The target was a bacterial DUF4019 domain-containing protein, possibly a single domain of it: MKKYYIYWLLIIACGLSACGKPSSSHAEQEKAATDAALAWLALIDKGSYKESWEQSAVPFKNSLTPEKWAEMVKPVRAPLGKVESREVRNRDYMTELPGAPKGEYVIIQFKTQFENKKDAIETVTPMLEDGKWKVSGYFIK

The starting nanobody, numbered sequentially along its chain, was: QVQLVESGGGLVQAGGSLRLSCAASGFTYDIPYMYWYRQAPGKEREWVAAIGDFIFGTEYADSVKGRFTISRDNAKNTVYLQMNSLKPEDTAVYYCYVIQGGKYWGQGTQVTVSA

Modelled complex:
């Protein structure tokens, strides 16, 4: 016959959560903006350049036509081949981004390896627009 | 080490011109947005001009529109501010500002516009 024994050892050490505290006061916004950036980049990755324009924020759409956007981005992205890896390197939450309305922005830099370029940096800048994060800027070098 | 070094400040008469430069070094990646700010004595630091990617281009505070022109040389990681038709109200310390994995300020360069 097995005996039951009940012991409660409740040890709440001050260091369990305090030592690993997240430093970002904007972690939820940064996460949501990152998810939006990755969804948008998936359109770019598969060559859906006009759809990437359609899914962009209004300031982006007001700056150029879908045709002009495709003409500018295709020669830059198509030769790079498939994405092998893409990792967030940094995120900077902003409430002021010059040249854009006051609001919420996240400047996200990815370290990206492509088939034909191993050291690329992609910069994607989502902005909060009507409760949704939408891309307002893209650079690659 | 990341550095932002402004230059080109000085004393100029009202109606004159100056060209400020800010050389950025120690950044591993391309700098997406570069800014000029200024701080007059007894005032808070204020935004003056910005330059970014092609979708934002350049933007200016209302007080300097039509007189100031921001530009950049990506090969040198340098941003410029051409200041024309200067007024005594433009007297300030001018700062370069960059965001890339943190917020970075230059040391500032003094611009003094005499009446």
């Amino acid at each position: 016959m097995k005996k039951y024994y009940i012991y409660w050892l409740l040890i709440i050490a001050c260091g369990l959560s305090a030592c690993g505290k997240p430093s970002s006061s904007h972690a939820e916004q940064e996460k949501a903006a990152t998810d939006a950036a990755l969804a948008w980049l998936a359109l770019i990755d598969k060559g859906s350049y006009k759809e990437s324009w359609e899914q962009s924020a209004v300031p982006f759409k007001n700056s150029l036509t879908p045709e002009k956007w495709a003409e500018m981005v295709k020669p830059v992205r198509a030769p790079l081949g498939k994405v092998e890896s893409r990792e967030v390197r940094n995120r900077d939450y902003m409430t002021e981004l010059p040249g854009a309305p006051k609001g919420e922005y996240v400047i996200i830099q990815f370290k990206t390896q492509f088939e034909n370029k191993k050291d690329a940096i992609e910069t994607v800048t989502p902005m909060l627009e009507d409760g949704k994060w939408k891309v307002s800027g893209y650079f690659i070098k | 080490q990341v550095q932002l070094v402004e230059s080109g400040g000085g004393l100029v008469q009202a109606g004159g011109s100056l060209r400020l430069s800010c050389a950025a070094s120690g950044f591993t990646y391309d700098i997406p947005y570069m800014y000029w700010y200024r701080q007059a004595p007894g005032k808070e630091r204020e935004w003056v001009a910005a330059i970014g990617d092609f979708i934002f281009g350049t933007e200016y505070a209302d007080s300097v529109k039509g007189r100031f022109t921001i530009s950049r040389d990506n090969a040198k990681n340098t941003v410029y501010l051409q200041m024309n038709s200067l007024k005594p109200e433009d007297t300030a310390v001018y700062y370069c500002y960059v965001i890339q994995g943190g917020k970075y300020w230059g040391q500032g360069t003094q611009v003094t516009v005499s009446a």

All structures and effects described here were computed from predicted binding interfaces, not measured.

The first mutant, p.Tyr29His+p.Ile55Gly+p.Gln100Asn, underperformed the starting template in silico and could not be placed reliably on the target. Tyr29 had rested against target Arg89 and Ile121, Ile55 against target Phe60, Leu64 and Gly137, and Gln100 against target Gln109. All three side chains shrank, which probably cost packing, but their effects could not be separated.

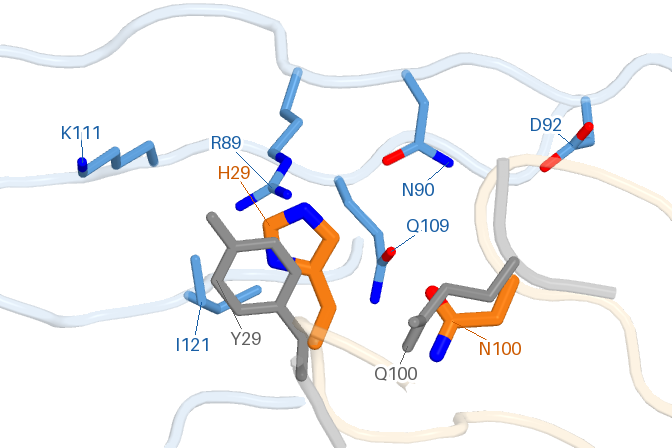
The p.Tyr29His and p.Gln100Asn mutations near target Arg89, Gln109 and Ile121, with old side chains gray, new ones orange and target residues blue. The close-ups each come from a single predicted structure, whose polar contacts are dashed; only those that persist from model to model count as bonds in the text.

With p.Asp53Gln, the modelled interaction was essentially unchanged. This CDR2 position still touched target Phe139 but gave up its hydrogen bond to the backbone of target Tyr138, suggesting that the bond was dispensable. The template stayed.

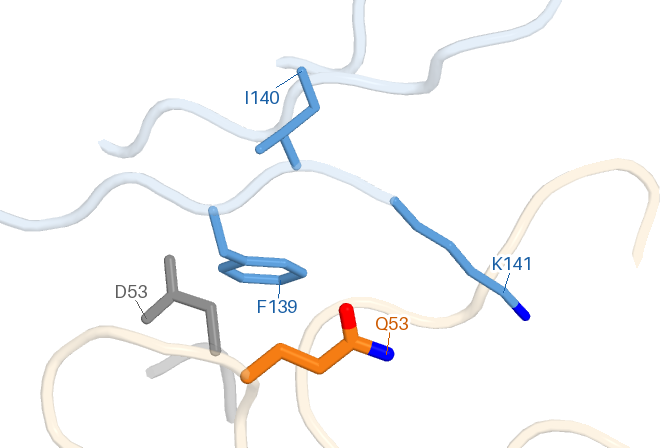
The p.Asp53Gln mutation beside target Phe139 and Lys141.

The calculation was indifferent to p.Tyr97Phe, which was not kept. In CDR3, Tyr97 had only grazed target Met94, and phenylalanine made no consistent contact, so the missing hydroxyl had probably contributed little.

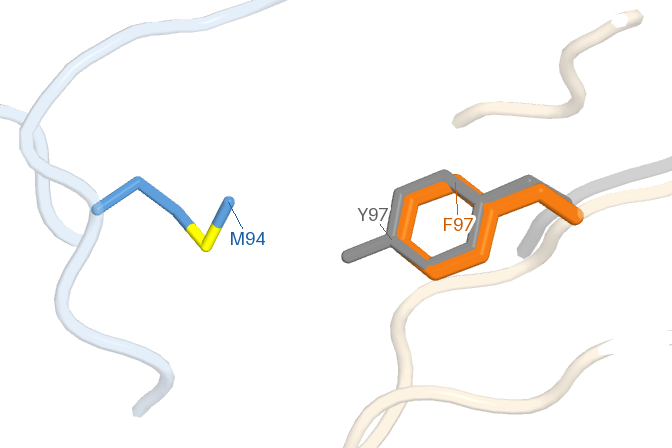
The p.Tyr97Phe mutation near target Met94.

The p.Asp53Trp mutant performed about as well as the template in silico. Tryptophan lay against target Phe139 and Lys141 without aspartate's hydrogen bond, while binder Tyr29, Glu59 and Gly102 each lost an interaction. The extra bulk brought no net benefit, and aspartate remained.

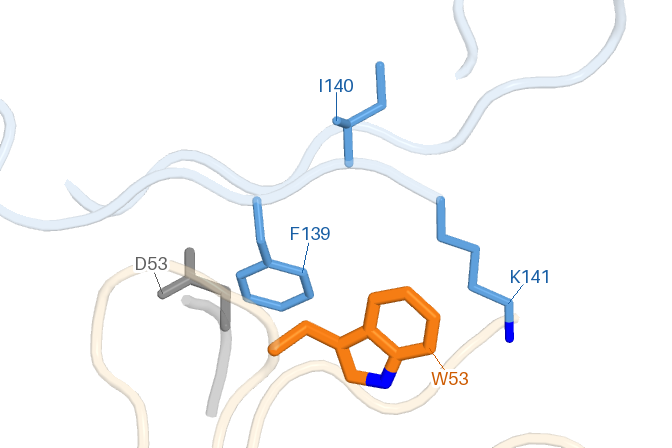
The p.Asp53Trp mutation beside target Phe139 and Lys141.

Next, p.Glu59Met left the design about as likely to bind, by the model, and was set aside. Methionine touched target Gly99 as glutamate had, although the pose shifted and binder Pro32 reached target Gln109. Simply removing this CDR2 charge appeared to achieve little.

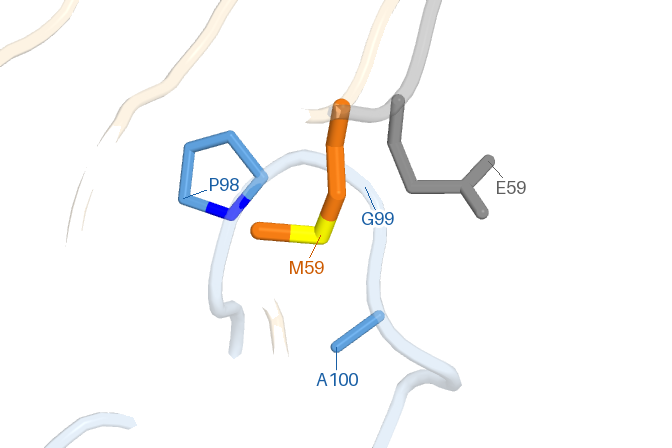
The p.Glu59Met mutation by target Pro98, Gly99 and Ala100.

The combination p.Pro32Arg+p.Phe54Tyr+p.Ile55Phe was disfavored by the calculation, which found no dependable binding arrangement. Pro32 had sat against target Thr123 and Phe139, while Phe54 and Ile55 had covered the hydrophobic patch of target Phe60, Leu64, Trp69 and Met72. Larger or more polar groups may have fitted these surfaces poorly, though no single mutation could be blamed.

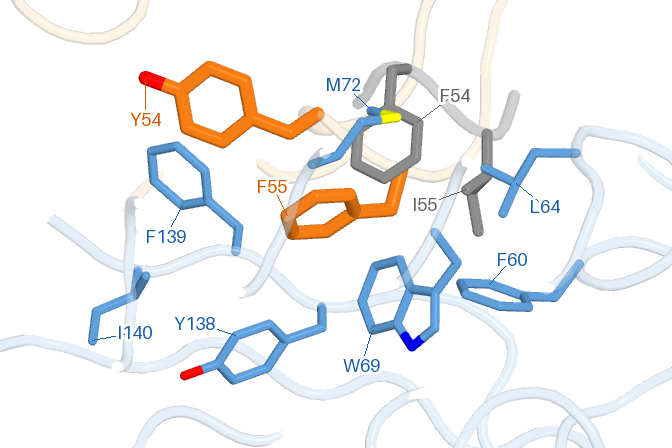
The p.Phe54Tyr and p.Ile55Phe mutations near target Phe60, Leu64, Trp69 and Met72.

The modelled interaction got weaker with p.Gln100Leu, and the binder's placement became uncertain. In CDR3, Gln100 had lain against target Gln109. Leucine is branched and lacks an amide, so it plausibly made a poorer partner for this polar neighbor.

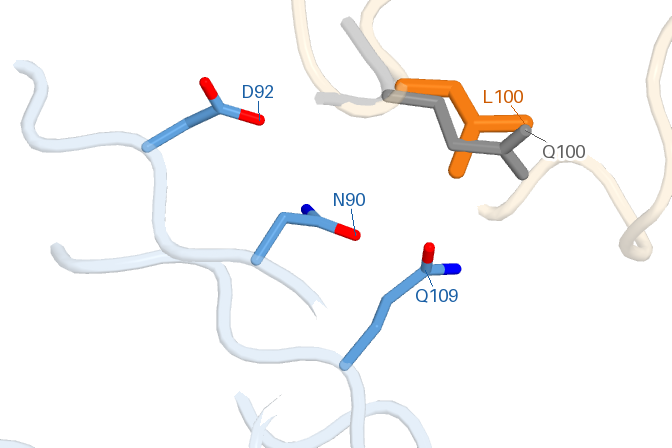
The p.Gln100Leu mutation near target Asn90, Asp92 and Gln109.

The double mutant p.Asp30Ser+p.Phe56Trp outperformed the template in silico and replaced it. In CDR1, Ser30 preserved the backbone hydrogen bond to target Gln109 and the contact with target Lys141, and binder Pro32 now also met Gln109. Trp56 found no stable partner, whereas Phe56 had touched target Ala100 and Ser136. These contacts did not clearly explain the gain or assign it to either mutation.

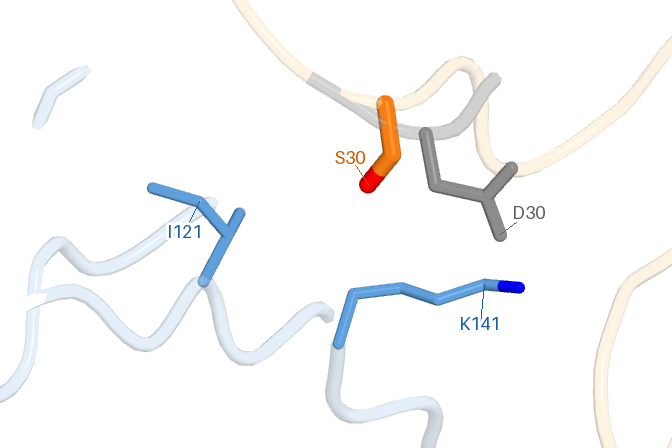
The p.Asp30Ser mutation beside target Ile121 and Lys141.

By the model, p.Ser30Asn+p.Ile55Gly+p.Ile99Leu was far less likely to bind, and no trustworthy pose emerged. In the template, Ser30 had bonded to target Gln109, Ile55 had touched target Phe60, and Ile99 had nestled among target Asp92, Met94 and Ile107. Glycine at 55 had now appeared in two disfavored mutants, hinting that a hydrophobic side chain mattered there, although it was never tested alone.

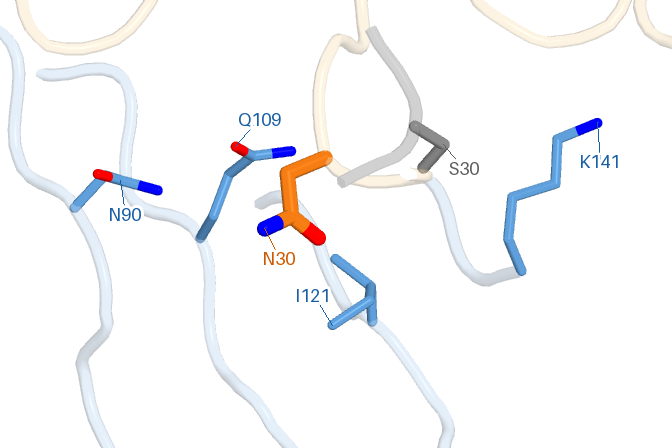
The p.Ser30Asn mutation near target Gln109, Ile121 and Lys141.

With p.Tyr35Phe+p.Asp53Asn+p.Ile55Val, the modelled interaction got much stronger, and this mutant became the template. Phe35 stayed against target Pro98 and Asn53 against target Phe139, while Val55 added target Trp69 to the existing Phe60 contact. Binder Trp56 now touched target Ala100 and Ser136, hydrogen bonding to the latter's backbone, though binder Pro32 left target Gln109. The smaller valine may have let CDR2 settle more snugly, but the credit belonged to the three mutations jointly.

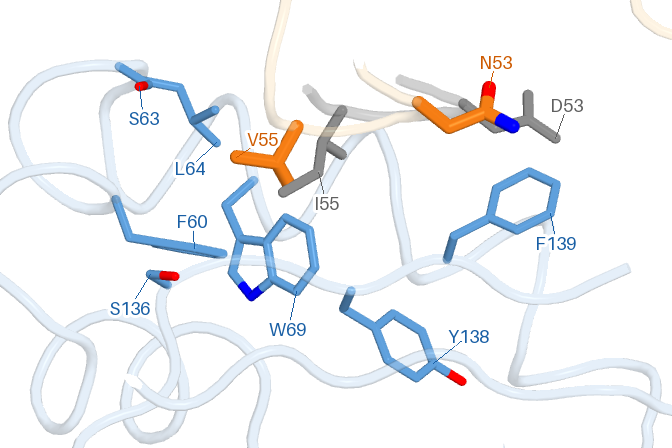
The p.Asp53Asn and p.Ile55Val mutations near target Phe60, Trp69 and Phe139.

The single mutation p.Pro32His was heavily disfavored by the calculation, leaving the complex without a well-defined pose. Proline had fitted against target Thr123. As with the earlier arginine, a larger polar residue may have crowded this spot or removed a backbone constraint that shaped CDR1.

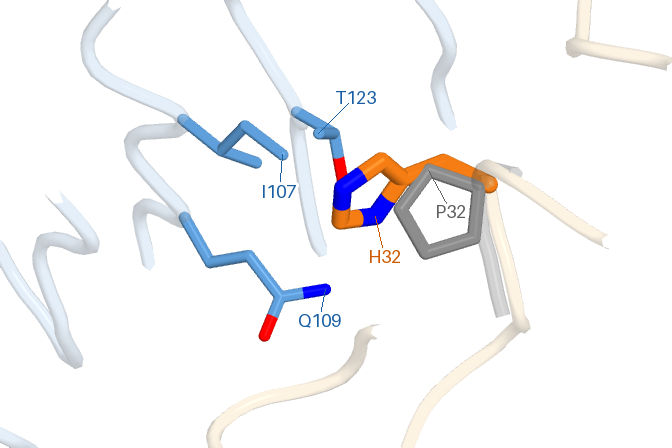
The p.Pro32His mutation near target Ile107, Gln109 and Thr123.

The p.Ser30Pro mutant underperformed in silico. Proline kept the backbone hydrogen bond to target Gln109 and added contacts with target Ile121, Phe139 and Lys141, while binder Pro32 reached target Ile107 and Gln109. However, the pose shifted and binder Tyr29 came away from target Arg89 and Ile121. The new contacts apparently did not make up for that displacement.

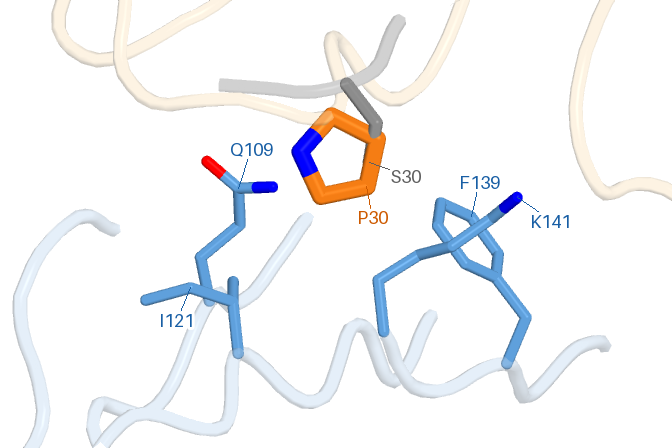
The p.Ser30Pro mutation among target Gln109, Ile121, Phe139 and Lys141.

For p.Ser30Ile+p.Tyr33His+p.Asn53Phe, the modelled interaction got much weaker. Ile30 retained the backbone bond to target Gln109 and touched target Lys141. His33 still met target Ile107 but lost tyrosine's packing and hydrogen bond with target Thr125. Phe53 failed to hold target Phe139, and binder Phe54 parted from target Trp69 and Met72. Losses in both CDR1 and CDR2 probably contributed, and the template stayed.

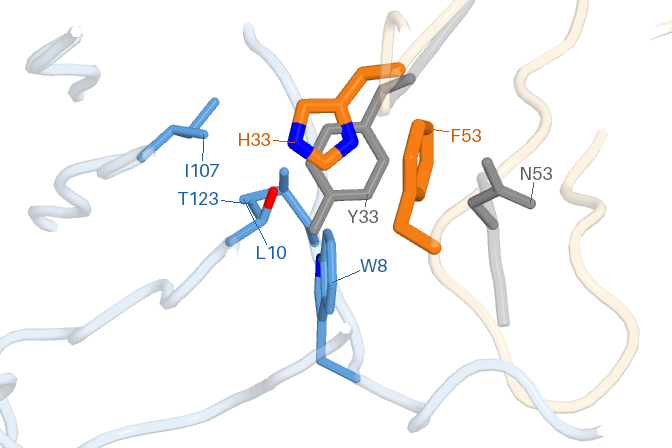
The p.Tyr33His and p.Asn53Phe mutations, with target residues including Ile107 and Thr123.

The calculation favored p.Ile99Val, which was carried forward. Valine met the same target residues as isoleucine: Asp92, Met94 and Ile107. The contacts therefore gave no explanation, though being one carbon smaller may have eased the fit of CDR3 against the target's strands.

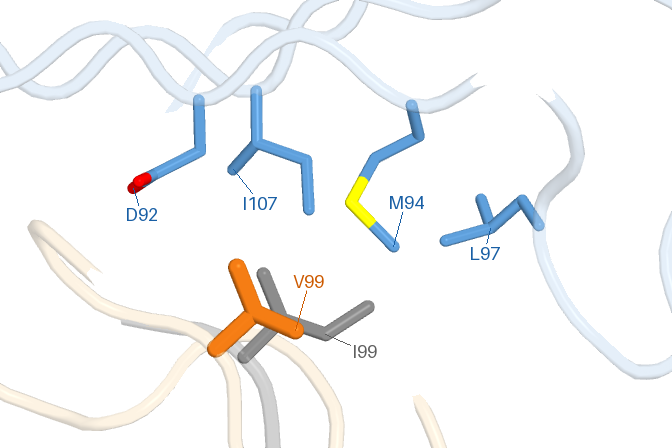
The p.Ile99Val mutation among target Asp92, Met94, Leu97 and Ile107.

Adding p.Glu59Lys made the design more likely to bind, by the model, and gave the next template. Lysine touched target Gly99 just as glutamate had, while binder Trp56 lost contact with target Tyr105 and Ser136. Since neutral methionine had made no difference in an earlier template, the positive charge may have helped, but no new salt bridge supported that idea.

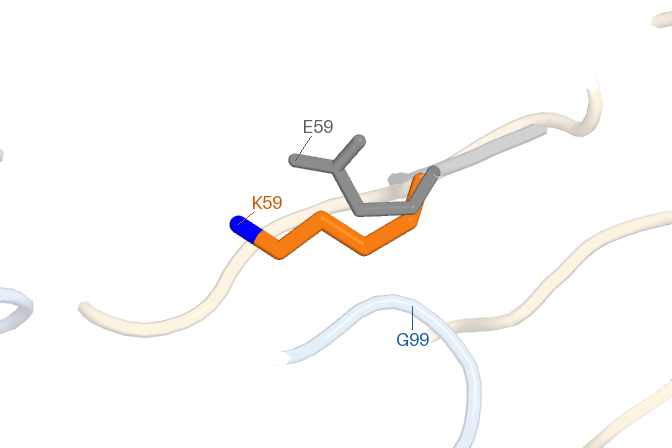
The p.Glu59Lys mutation beside target Gly99.

The p.Asn53Glu mutant outperformed the template in silico and was adopted. Glutamate kept the contact with target Phe139 and formed a salt bridge with target Lys141. It probably supplied both the necessary charge and reach: neither the shorter aspartate nor the uncharged glutamine had made that bridge in earlier designs.

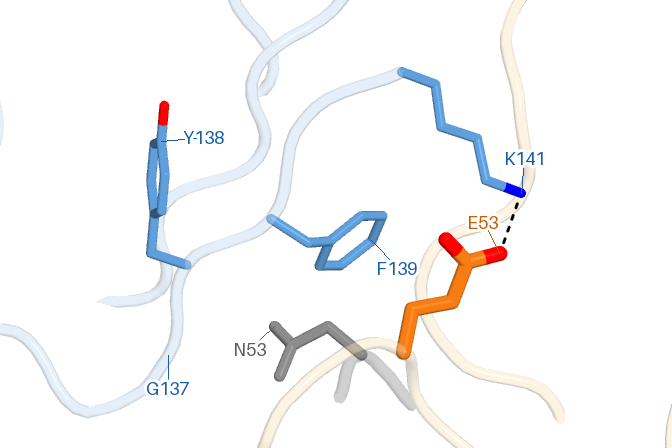
The p.Asn53Glu mutation beside target Phe139 and Lys141.

This last mutant was the best overall, with a confidently predicted interface and a much stronger modelled interaction than the starting nanobody. Relative to the start, it carried p.Asp30Ser+p.Tyr35Phe+p.Asp53Glu+p.Ile55Val+p.Phe56Trp+p.Glu59Lys+p.Ile99Val.

Its sequence was: QVQLVESGGGLVQAGGSLRLSCAASGFTYSIPYMFWYRQAPGKEREWVAAIGEFVWGTKYADSVKGRFTISRDNAKNTVYLQMNSLKPEDTAVYYCYVVQGGKYWGQGTQVTVSA

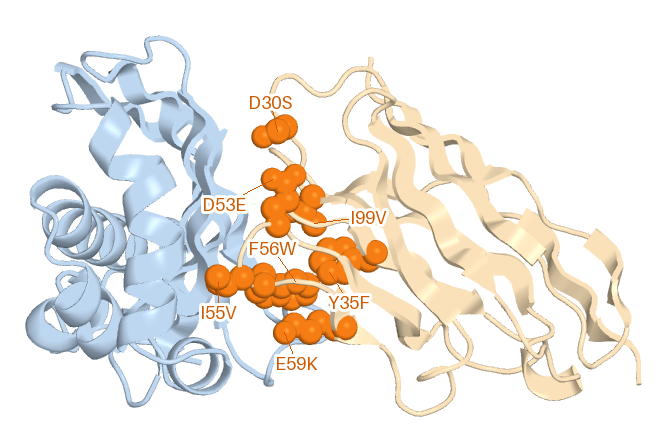
The final complex, with the target pale blue, the binder pale orange and side chains differing from the start as orange spheres.

Overall, the predictions favored a binder that covered the target's hydrophobic surfaces with modestly sized side chains and matched its polar groups nearby. In CDR2, aromatic Phe54 and compact Val55 together covered target Phe60, Leu64, Trp69 and Met72, while a long acidic residue at 53 paired with target Lys141. Around the target's Leu97–Gly99 loop lay the binder's aromatic Phe35, Trp56 and framework Tyr37 and Trp47, along with the favored lysine at 59.

Along the target's strands, the favored CDR1 had Tyr29 against target Arg89 and Ile121, a small serine at 30, proline at 32, and Tyr33 hydrogen bonded to target Thr125. The favored CDR3 had a small branched valine at 99, Gln100 hydrogen bonded to target Gln109, and the backbones of Gly101 and Gly102 bonded to target Asp92.

The calculation argued most directly against proline at binder position 30, histidine at 32 and leucine at 100. Glycine or phenylalanine at 55 and histidine at 29 or 33 were also suspect, though seen only in combinations. Extra contacts were no guarantee of a stronger predicted interaction, particularly when they came at the expense of existing ones.